# Side-chain replacements in a minibinder against a PIN domain-containing protein

The binder covers a mostly helical surface of its target, a PIN domain-containing protein. A tyrosine and several nonpolar side chains form a hydrophobic patch there, bordered by lysines, acidic residues and a short loop. All structures and binding outcomes described here come from computation, with no experimental measurement.

Target sequence: MIILDTSFIVAYYNTRDENHERAAELMKTLVNGEYGDLRITDYVFDECMTVMLIRLKSLPETIKIGELIKKSMEIFSVGKEIFEESWILFKRQKETAFSFTDCTTLEVMKKMGMGNIATFDRDFKKVKSINVIGF

Starting binder, 82 residues: HPETPKESWLRKLRARLAALQQLRADTLNGDEPDLDNPYLLGALPDYNKVMDKGEPDAREEAARVLEKEIAWTQAVIAKVEQ

This is the structural model for those sequences.
Amino acid sequence: MIILDTSFIVAYYNTRDENHERAAELMKTLVNGEYGDLRITDYVFDECMTVMLIRLKSLPETIKIGELIKKSMEIFSVGKEIFEESWILFKRQKETAFSFTDCTTLEVMKKMGMGNIATFDRDFKKVKSINVIGF
Amino acid sequence: HPETPKESWLRKLRARLAALQQLRADTLNGDEPDLDNPYLLGALPDYNKVMDKGEPDAREEAARVLEKEIAWTQAVIAKVEQ
């Protein structure tokens, strides 16, 4: 199983993103199942829709992308337990600048025993227990 | 009975292969493709880049892009079946 963050998904769907070509190339590898199924949190889905609406300036295109994500990726609900653990992680970070959404992604990975993340956020490389795909 | 991880992986790869083959056929025949198929994830950026240029040979070039994806998917299936 592999989790994707907002930076990877936005790069994949926004052709004007500086990381678009890299995301497109990596997605070819991911969809053949080298790391298993593609997964995101509902908080990441929320961020993706917000960012894509701003970047594309098109509600119809943003809706189309949202439907494609829902069909192609498993979406995990961030529940109360993960929310509270993510708040603790967010407050305790020292050498990183993780968003609260990033912290929820890390806590989902821990709870579900996931070791792989596709991202362009270099702060994830500072987490010793995970394998970063993107660099 | 439930699928094993290997059976599940092969089923998804074969569904992807079928989706890529259908898109190639629709493209060459001039038929309207179903680009909303989730099994086409990963293939569409290169496909759309070619089709959006609108060159006279865009359909043939797009078919060649899909042939590469088909061949790669077939190679992964063969490896998993070993």
């Amino acid at each position: 199983m592999i989790i994707l963050d907002t930076s990877f998904i936005v790069a994949y769907y926004n052709t004007r993103d500086e990381n678009h070509e890299r995301a497109a190339e990596l997605m070819k590898t991911l969809v053949n199942g080298e790391y298993g199924d593609l997964r995101i949190t509902d908080y990441v889905f929320d961020e993706c829709m917000t960012v894509m609406l701003i970047r594309l300036k098109s509600l119809p295109e943003t809706i189309k992308i949202g439907e494609l994500i829902k069909k192609s990726m498993e979406i995990f609900s961030v529940g109360k337990e993960i929310f509270e653990e993510s708040w603790i992680l967010f407050k305790r970070q020292k050498e990183t600048a993780f968003s609260f959404t990033d912290c929820t992604t890390l806590e989902v990975m821990k709870k579900m025993g996931m070791g792989n993340i596709a991202t362009f956020d270099r702060d994830f490389k500072k987490v010793k227990s995970i394998n970063v795909i993107g660099f | 009975h439930p699928e094993t991880p290997k059976e599940s992986w092969l089923r998804k790869l074969r569904a992807r292969l079928a989706a890529l083959q259908q898109l190639r056929a629709d493209t060459l025949n001039g038929d309207e493709p179903d680009l909303d198929n989730p099994y086409l994830l990963g293939a569409l950026p290169d496909y759309n880049k070619v089709m959006d240029k609108g060159e006279p040979d865009a359909r043939e070039e797009a078919a060649r892009v899909l042939e590469k994806e088909i061949a790669w998917t077939q190679a992964v299936i063969a490896k998993v079946e070993q």

In the starting model, binder helix 1 lies against target Val31, Asn32, Gly33 and Asp37. Helix 2 covers the patch around target Tyr12 and Met27, and helices 2 and 3 both reach target Lys28. Each round modifies the parent, meaning the best design so far, and is compared with it.

## Round 1: E69F+W72N

If E69F+W72N is tested, it should come out behind the parent. In helix 3, binder Glu69 forms a salt bridge with target Lys28, while Trp72 rests against Lys28 and Thr29. Phe69 still touches the lysine but cannot pair with its charge, and the smaller Asn72 only grazes target Asn32. Either loss could contribute, and neither replacement is kept.

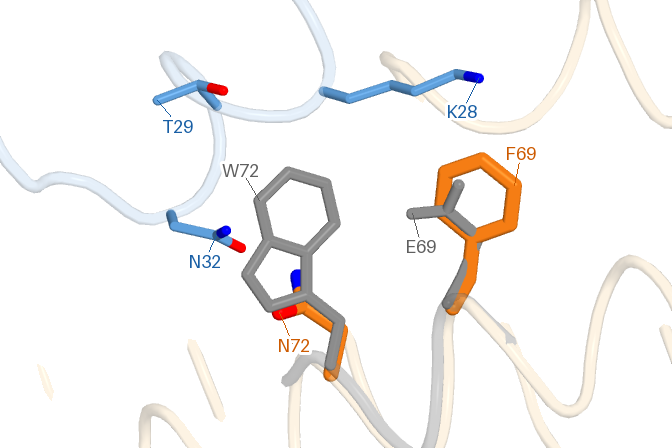
E69F+W72N beside target Lys28, Thr29 and Asn32, with old side chains in gray, new ones in orange and target residues in blue. Each close-up shows one of several predicted models, with close polar atoms joined by dashes; some don't hold up in repeat predictions, and the text doesn't count them.

## Round 2: L44E

The model output for L44E is severely impaired binding. Binder Leu44, in helix 2, has no persistent contact with the target, yet the glutamate variant cannot be placed reliably. No lost contact accounts for this, and the parent stands.

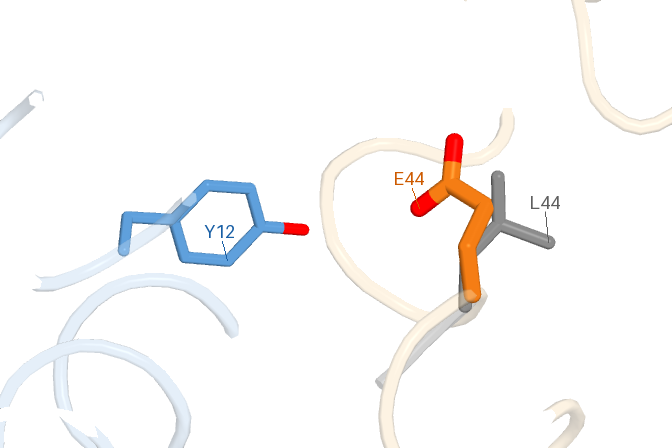
L44E overlaid on the parent's pose, near target Tyr12.

## Round 3: L41F

Introducing L41F sharply lowers predicted affinity. Binder Leu41, in helix 2, nestles against target Tyr12, Met27 and Val31, whereas the phenylalanine variant has no dependable binding mode. Both residues are hydrophobic, so the rigid, larger ring probably fits the patch poorly. Leu41 stays.

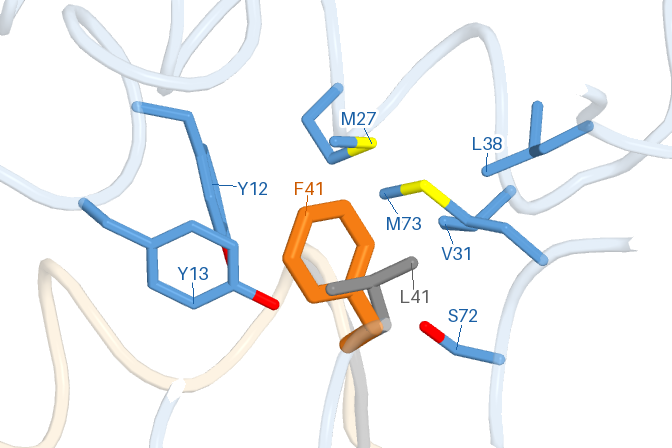
L41F overlaid on the parent's pose, among target residues including Tyr12, Met27 and Val31.

## Round 4: D36Q+W72N

In the model, D36Q+W72N raises affinity. Binder Asp36, in the loop before helix 2, only brushes target Lys64, Leu68 and Lys71. The longer, neutral Gln36 hydrogen-bonds to the Lys64 backbone and lies against Lys64 and Leu68. Asn72 again gives up the tryptophan's contacts with target Lys28 and Thr29.

The new loop contacts are a plausible source of the gain, although neither replacement is tested alone. Both are carried forward in the new parent.

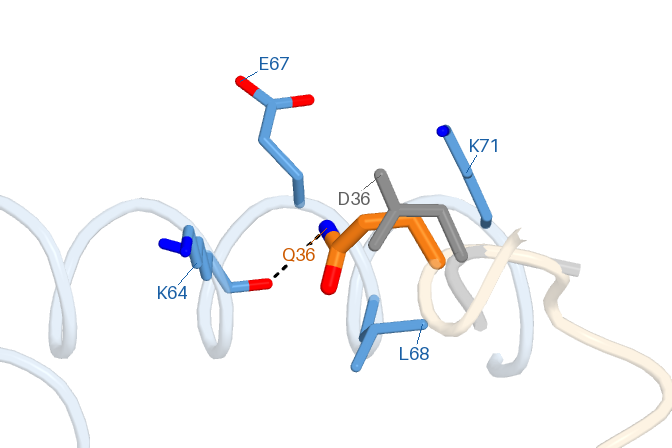
D36Q beside target Lys64, Glu67, Leu68 and Lys71.

## Round 5: R16W+L41F

According to the prediction, the R16W+L41F variant binds far worse than the parent. Binder Arg16, in helix 1, and Leu41 both contact target Val31, and with aromatic rings at both positions the model finds no convincing complex. L41F is already damaging alone in round 3, so this says little about Trp16. The pair is dropped.

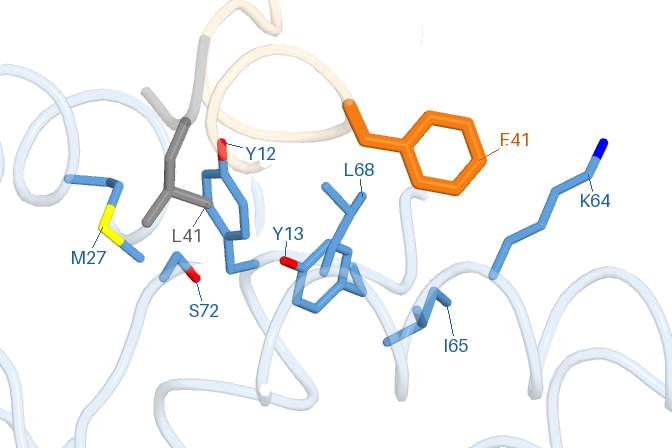
L41F overlaid on the parent's pose, among target residues including Tyr12, Met27 and Leu68.

## Round 6: L44E

The computed verdict on L44E, now in the parent carrying Gln36 and Asn72, is reduced binding. This time the complex is defined, and binder Glu44 hydrogen-bonds to target Tyr12, which Leu44 cannot do. However, binder Gln36 loses its bond to the target Lys64 backbone. A charge beside the hydrophobic patch may disturb how the binder sits, which would also fit round 2. Leu44 is retained.

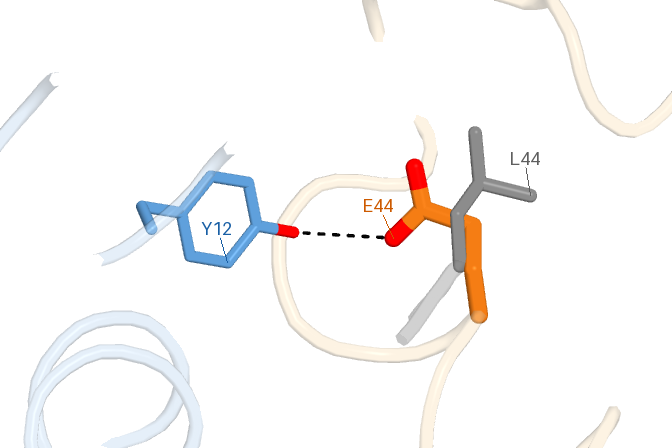
L44E next to target Tyr12.

## Round 7: R16N+L41D

If R16N+L41D is tested, it is expected to fall far behind the parent. Binder Arg16 and Leu41 normally cover target Val31 and the adjoining patch, and the variant has no well-defined position on the target. Burying an aspartate against nonpolar side chains is a likely penalty, but its effect cannot be separated from that of Asn16. Neither is adopted.

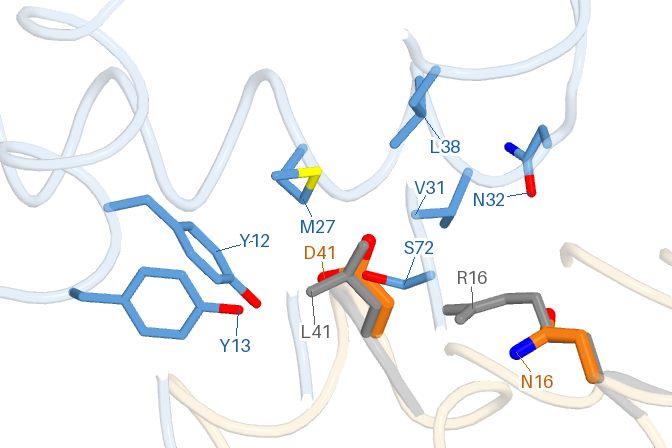
R16N+L41D overlaid on the parent's pose, near target residues including Tyr12, Met27, Val31 and Asn32.

## Round 8: G42L

For G42L, the model reports greatly impaired binding. The backbone of binder Gly42, in helix 2, hydrogen-bonds to target Tyr12, and the leucine variant yields no trustworthy complex. Glycine lets a helix approach another surface very closely, and a branched side chain probably obstructs that approach. Gly42 remains.

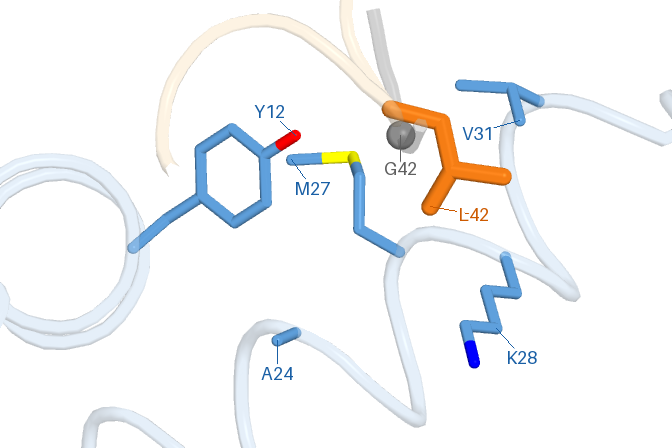
G42L among target Tyr12, Ala24, Met27, Lys28 and Val31.

## Round 9: D46H

Introducing D46H lowers predicted affinity. Binder Asp46, in helix 2, forms a salt bridge with target Lys28 but also sits near the like-charged Glu25. His46 hydrogen-bonds to Lys28 and lies against it, without the charge pairing. The salt bridge appears to be worth more than relief from the nearby acid, and Asp46 is kept.

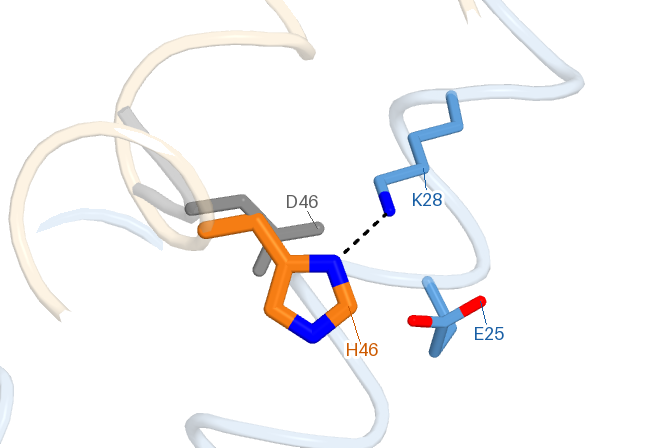
D46H beside target Glu25 and Lys28.

## Round 10: W9R

The modelled effect of W9R is to raise affinity. Binder Trp9, in helix 1, hydrogen-bonds to the backbone of target Asn32 and rests on Gly33. Arg9 preserves these contacts and also bonds to the Gly33 backbone. A flexible side chain rich in hydrogen-bond donors seems well suited to the carbonyls exposed where a target helix ends. Elsewhere, binder Asp46 is no longer close to target Glu25, which may also help. Arg9 joins the parent.

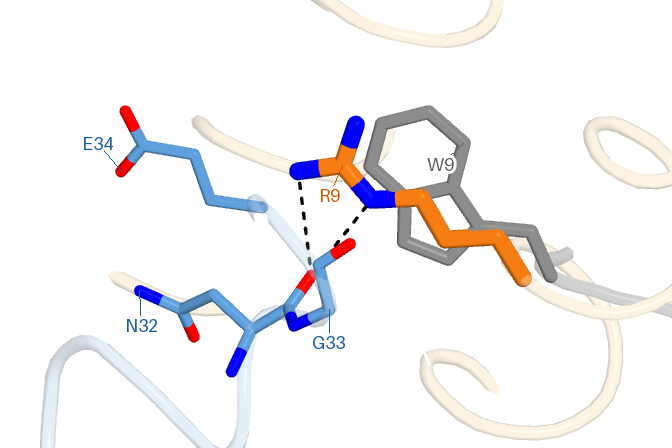
W9R beside target Asn32, Gly33 and Glu34.

## Round 11: R9A+D46H

The R9A+D46H variant is predicted to bind much worse than the parent. Binder Ala9 is too short to keep the arginine's hold on target Asn32 and Gly33, and His46 makes only marginal contact with target Lys28 in place of the salt bridge. D46H is unfavorable alone in round 9, and the larger drop here suggests that losing Arg9 adds to the cost. The parent is unchanged.

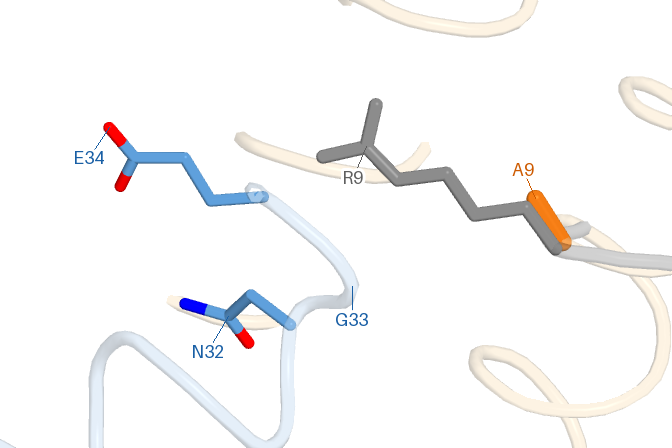
R9A beside target Asn32, Gly33 and Glu34.

## Round 12: G42Y

The computed verdict on G42Y is greatly reduced binding. Where the backbone of binder Gly42 bonds to target Tyr12, a tyrosine leaves the model unable to settle on a complex. As with leucine, the simplest inference is that a bulky side chain has no room here. The replacement is discarded.

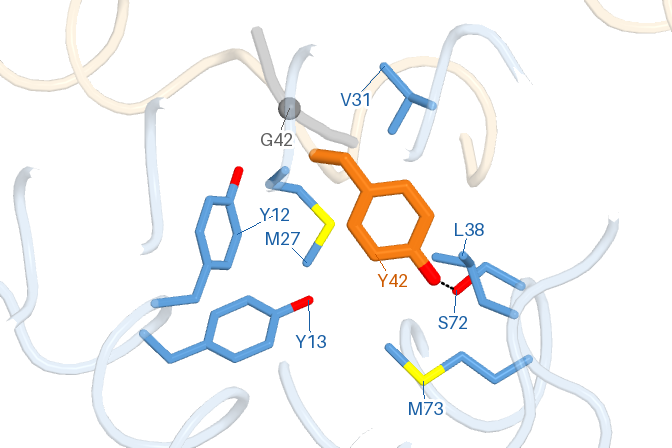
G42Y among target residues including Tyr12, Tyr13, Met27 and Val31.

## Round 13: R16Q

If R16Q is tested, it should come out ahead of the parent. Binder Arg16 leans on target Val31, while the shorter Gln16 hydrogen-bonds to Asn32, an amide well matched to its own. Helix 2 also adjusts: binder Leu41 loses contact with Val31, and the backbone hydrogen bond to target Tyr12 passes from Gly42 to Leu41. The gain may reflect the new amide pairing, this reseating, or both. Gln16 is carried forward.

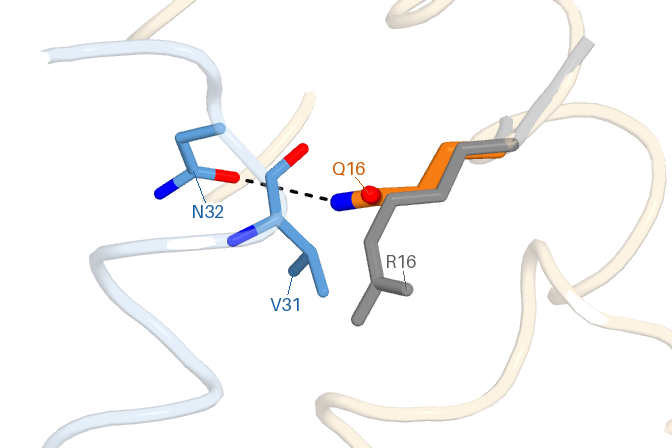
R16Q beside target Val31 and Asn32.

## Round 14: R9M

The model output for R9M is severely impaired binding. Methionine is long and flexible, like binder Arg9, but its side chain cannot donate hydrogen bonds to the backbone of target Asn32 and Gly33. The variant has no reliable placement, suggesting that length alone is insufficient. Arg9 stays.

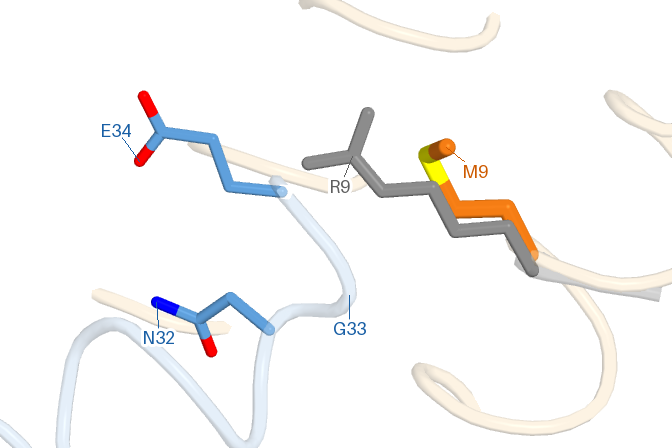
R9M overlaid on the parent's pose, near target Asn32, Gly33 and Glu34.

## Round 15: R9L

Introducing R9L lowers modelled affinity. Binder Leu9 only skims target Asn32 and Gly33, and the arginine's hydrogen bonds are gone. This again points to a need for a donor, though the contacts do not explain why leucine costs less than methionine. The parent keeps Arg9.

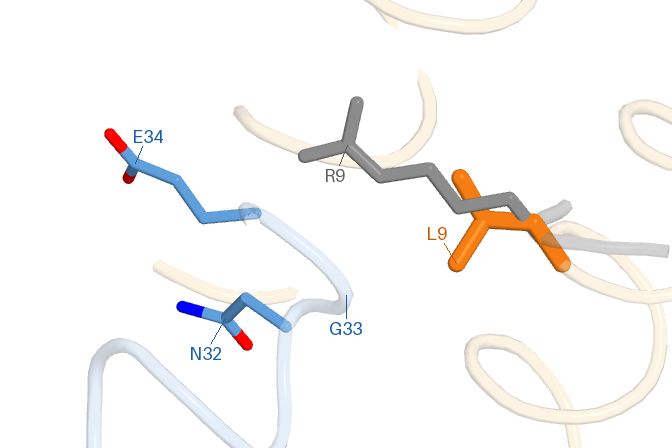
R9L beside target Asn32, Gly33 and Glu34.

## Round 16: K49A

In the model, K49A leaves affinity about the same. Binder Lys49, in helix 2, has only a glancing contact with target Glu21, and Ala49 makes no lasting contact. Despite the opposite charges, this peripheral pair apparently contributes little. The parent is retained.

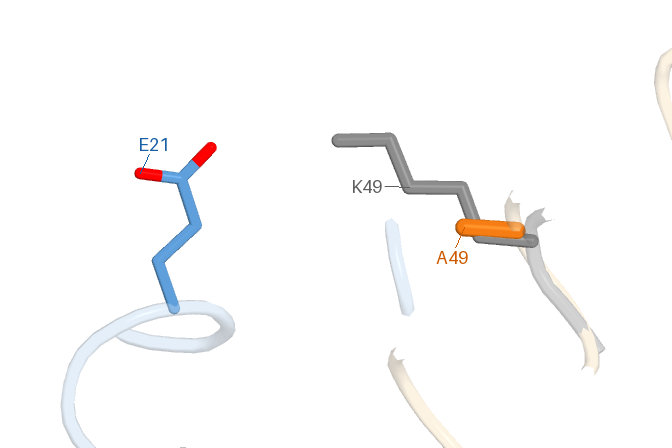
K49A near target Glu21.

## Round 17: L13M

According to the prediction, the L13M variant binds about as well as the parent. Binder Leu13, in helix 1, rests against target Asn32, and the similarly sized Met13 does likewise. Binder Arg9 loses its bond to the target Gly33 backbone without an evident penalty, so that bond may not be essential. Leu13 remains.

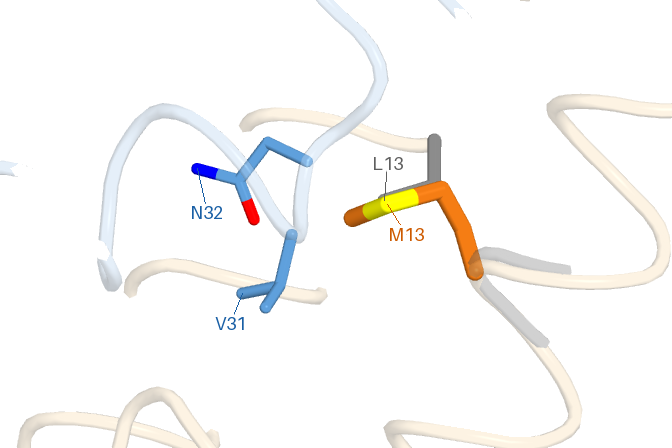
L13M beside target Val31 and Asn32.

## Round 18: K49R

The computed verdict on K49R is essentially unchanged binding. Binder Arg49, like the lysine, scarcely reaches target Glu21 and forms no salt bridge. Together with K49A, this suggests a tolerant position at the rim of the interface. The replacement is not adopted.

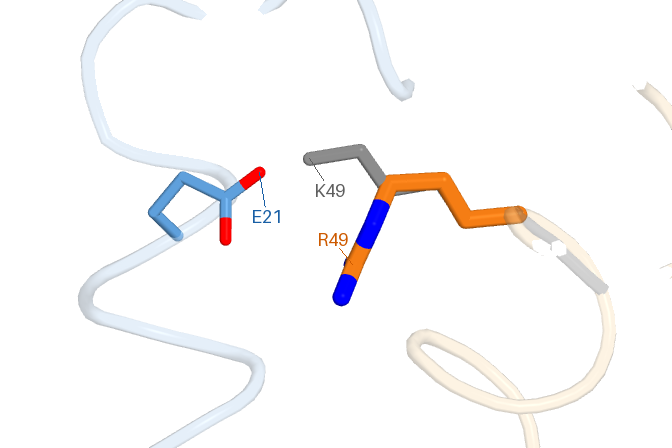
K49R near target Glu21.

## The resulting design

The best design overall is the parent established in round 13, carrying W9R+R16Q+D36Q+W72N. It is predicted to bind far better than the starting binder, and its interface is modelled with confidence.

Final binder: HPETPKESRLRKLRAQLAALQQLRADTLNGDEPDLQNPYLLGALPDYNKVMDKGEPDAREEAARVLEKEIANTQAVIAKVEQ

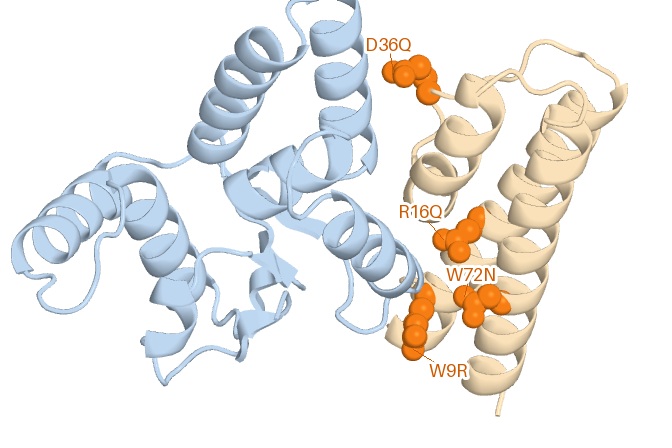
The whole final complex, with the target in pale blue, the binder in pale orange and side chains that differ from the start as orange spheres.

## What the target wants from a binder

At the hydrophobic patch, the predictions favor a close fit by binder helix 2. Leu41 sits against target Tyr12 and Met27, with glycine beside it at position 42. Phenylalanine at 41, bulk at 42 and glutamate at 44 are best avoided, and aspartate at 41 is suspect. Binder Pro38, against target Lys71 and Ser72, and Pro45, against Tyr12 and Ala24, extend this surface but are never varied.

Around the patch, the predictions favor polar side chains with specific partners. Binder position 9 does best with arginine donating hydrogen bonds to the target backbone at Asn32 and Gly33, and poorly with nonpolar residues that lack a donor. Glutamine suits position 16, facing target Asn32, and probably position 36, facing the Lys64 backbone, although Gln36 is seen only together with Asn72.

Target Lys28 is best met by acidic residues, with direct support for binder Asp46 and weaker support for Glu69. The binder's Lys12 salt bridge to target Asp37 and its Val76 contact with Asn32 appear in both the starting and final models but are untested. Position 13 accepts leucine or methionine, and position 49 accepts lysine, arginine or alanine, with little change in predicted binding.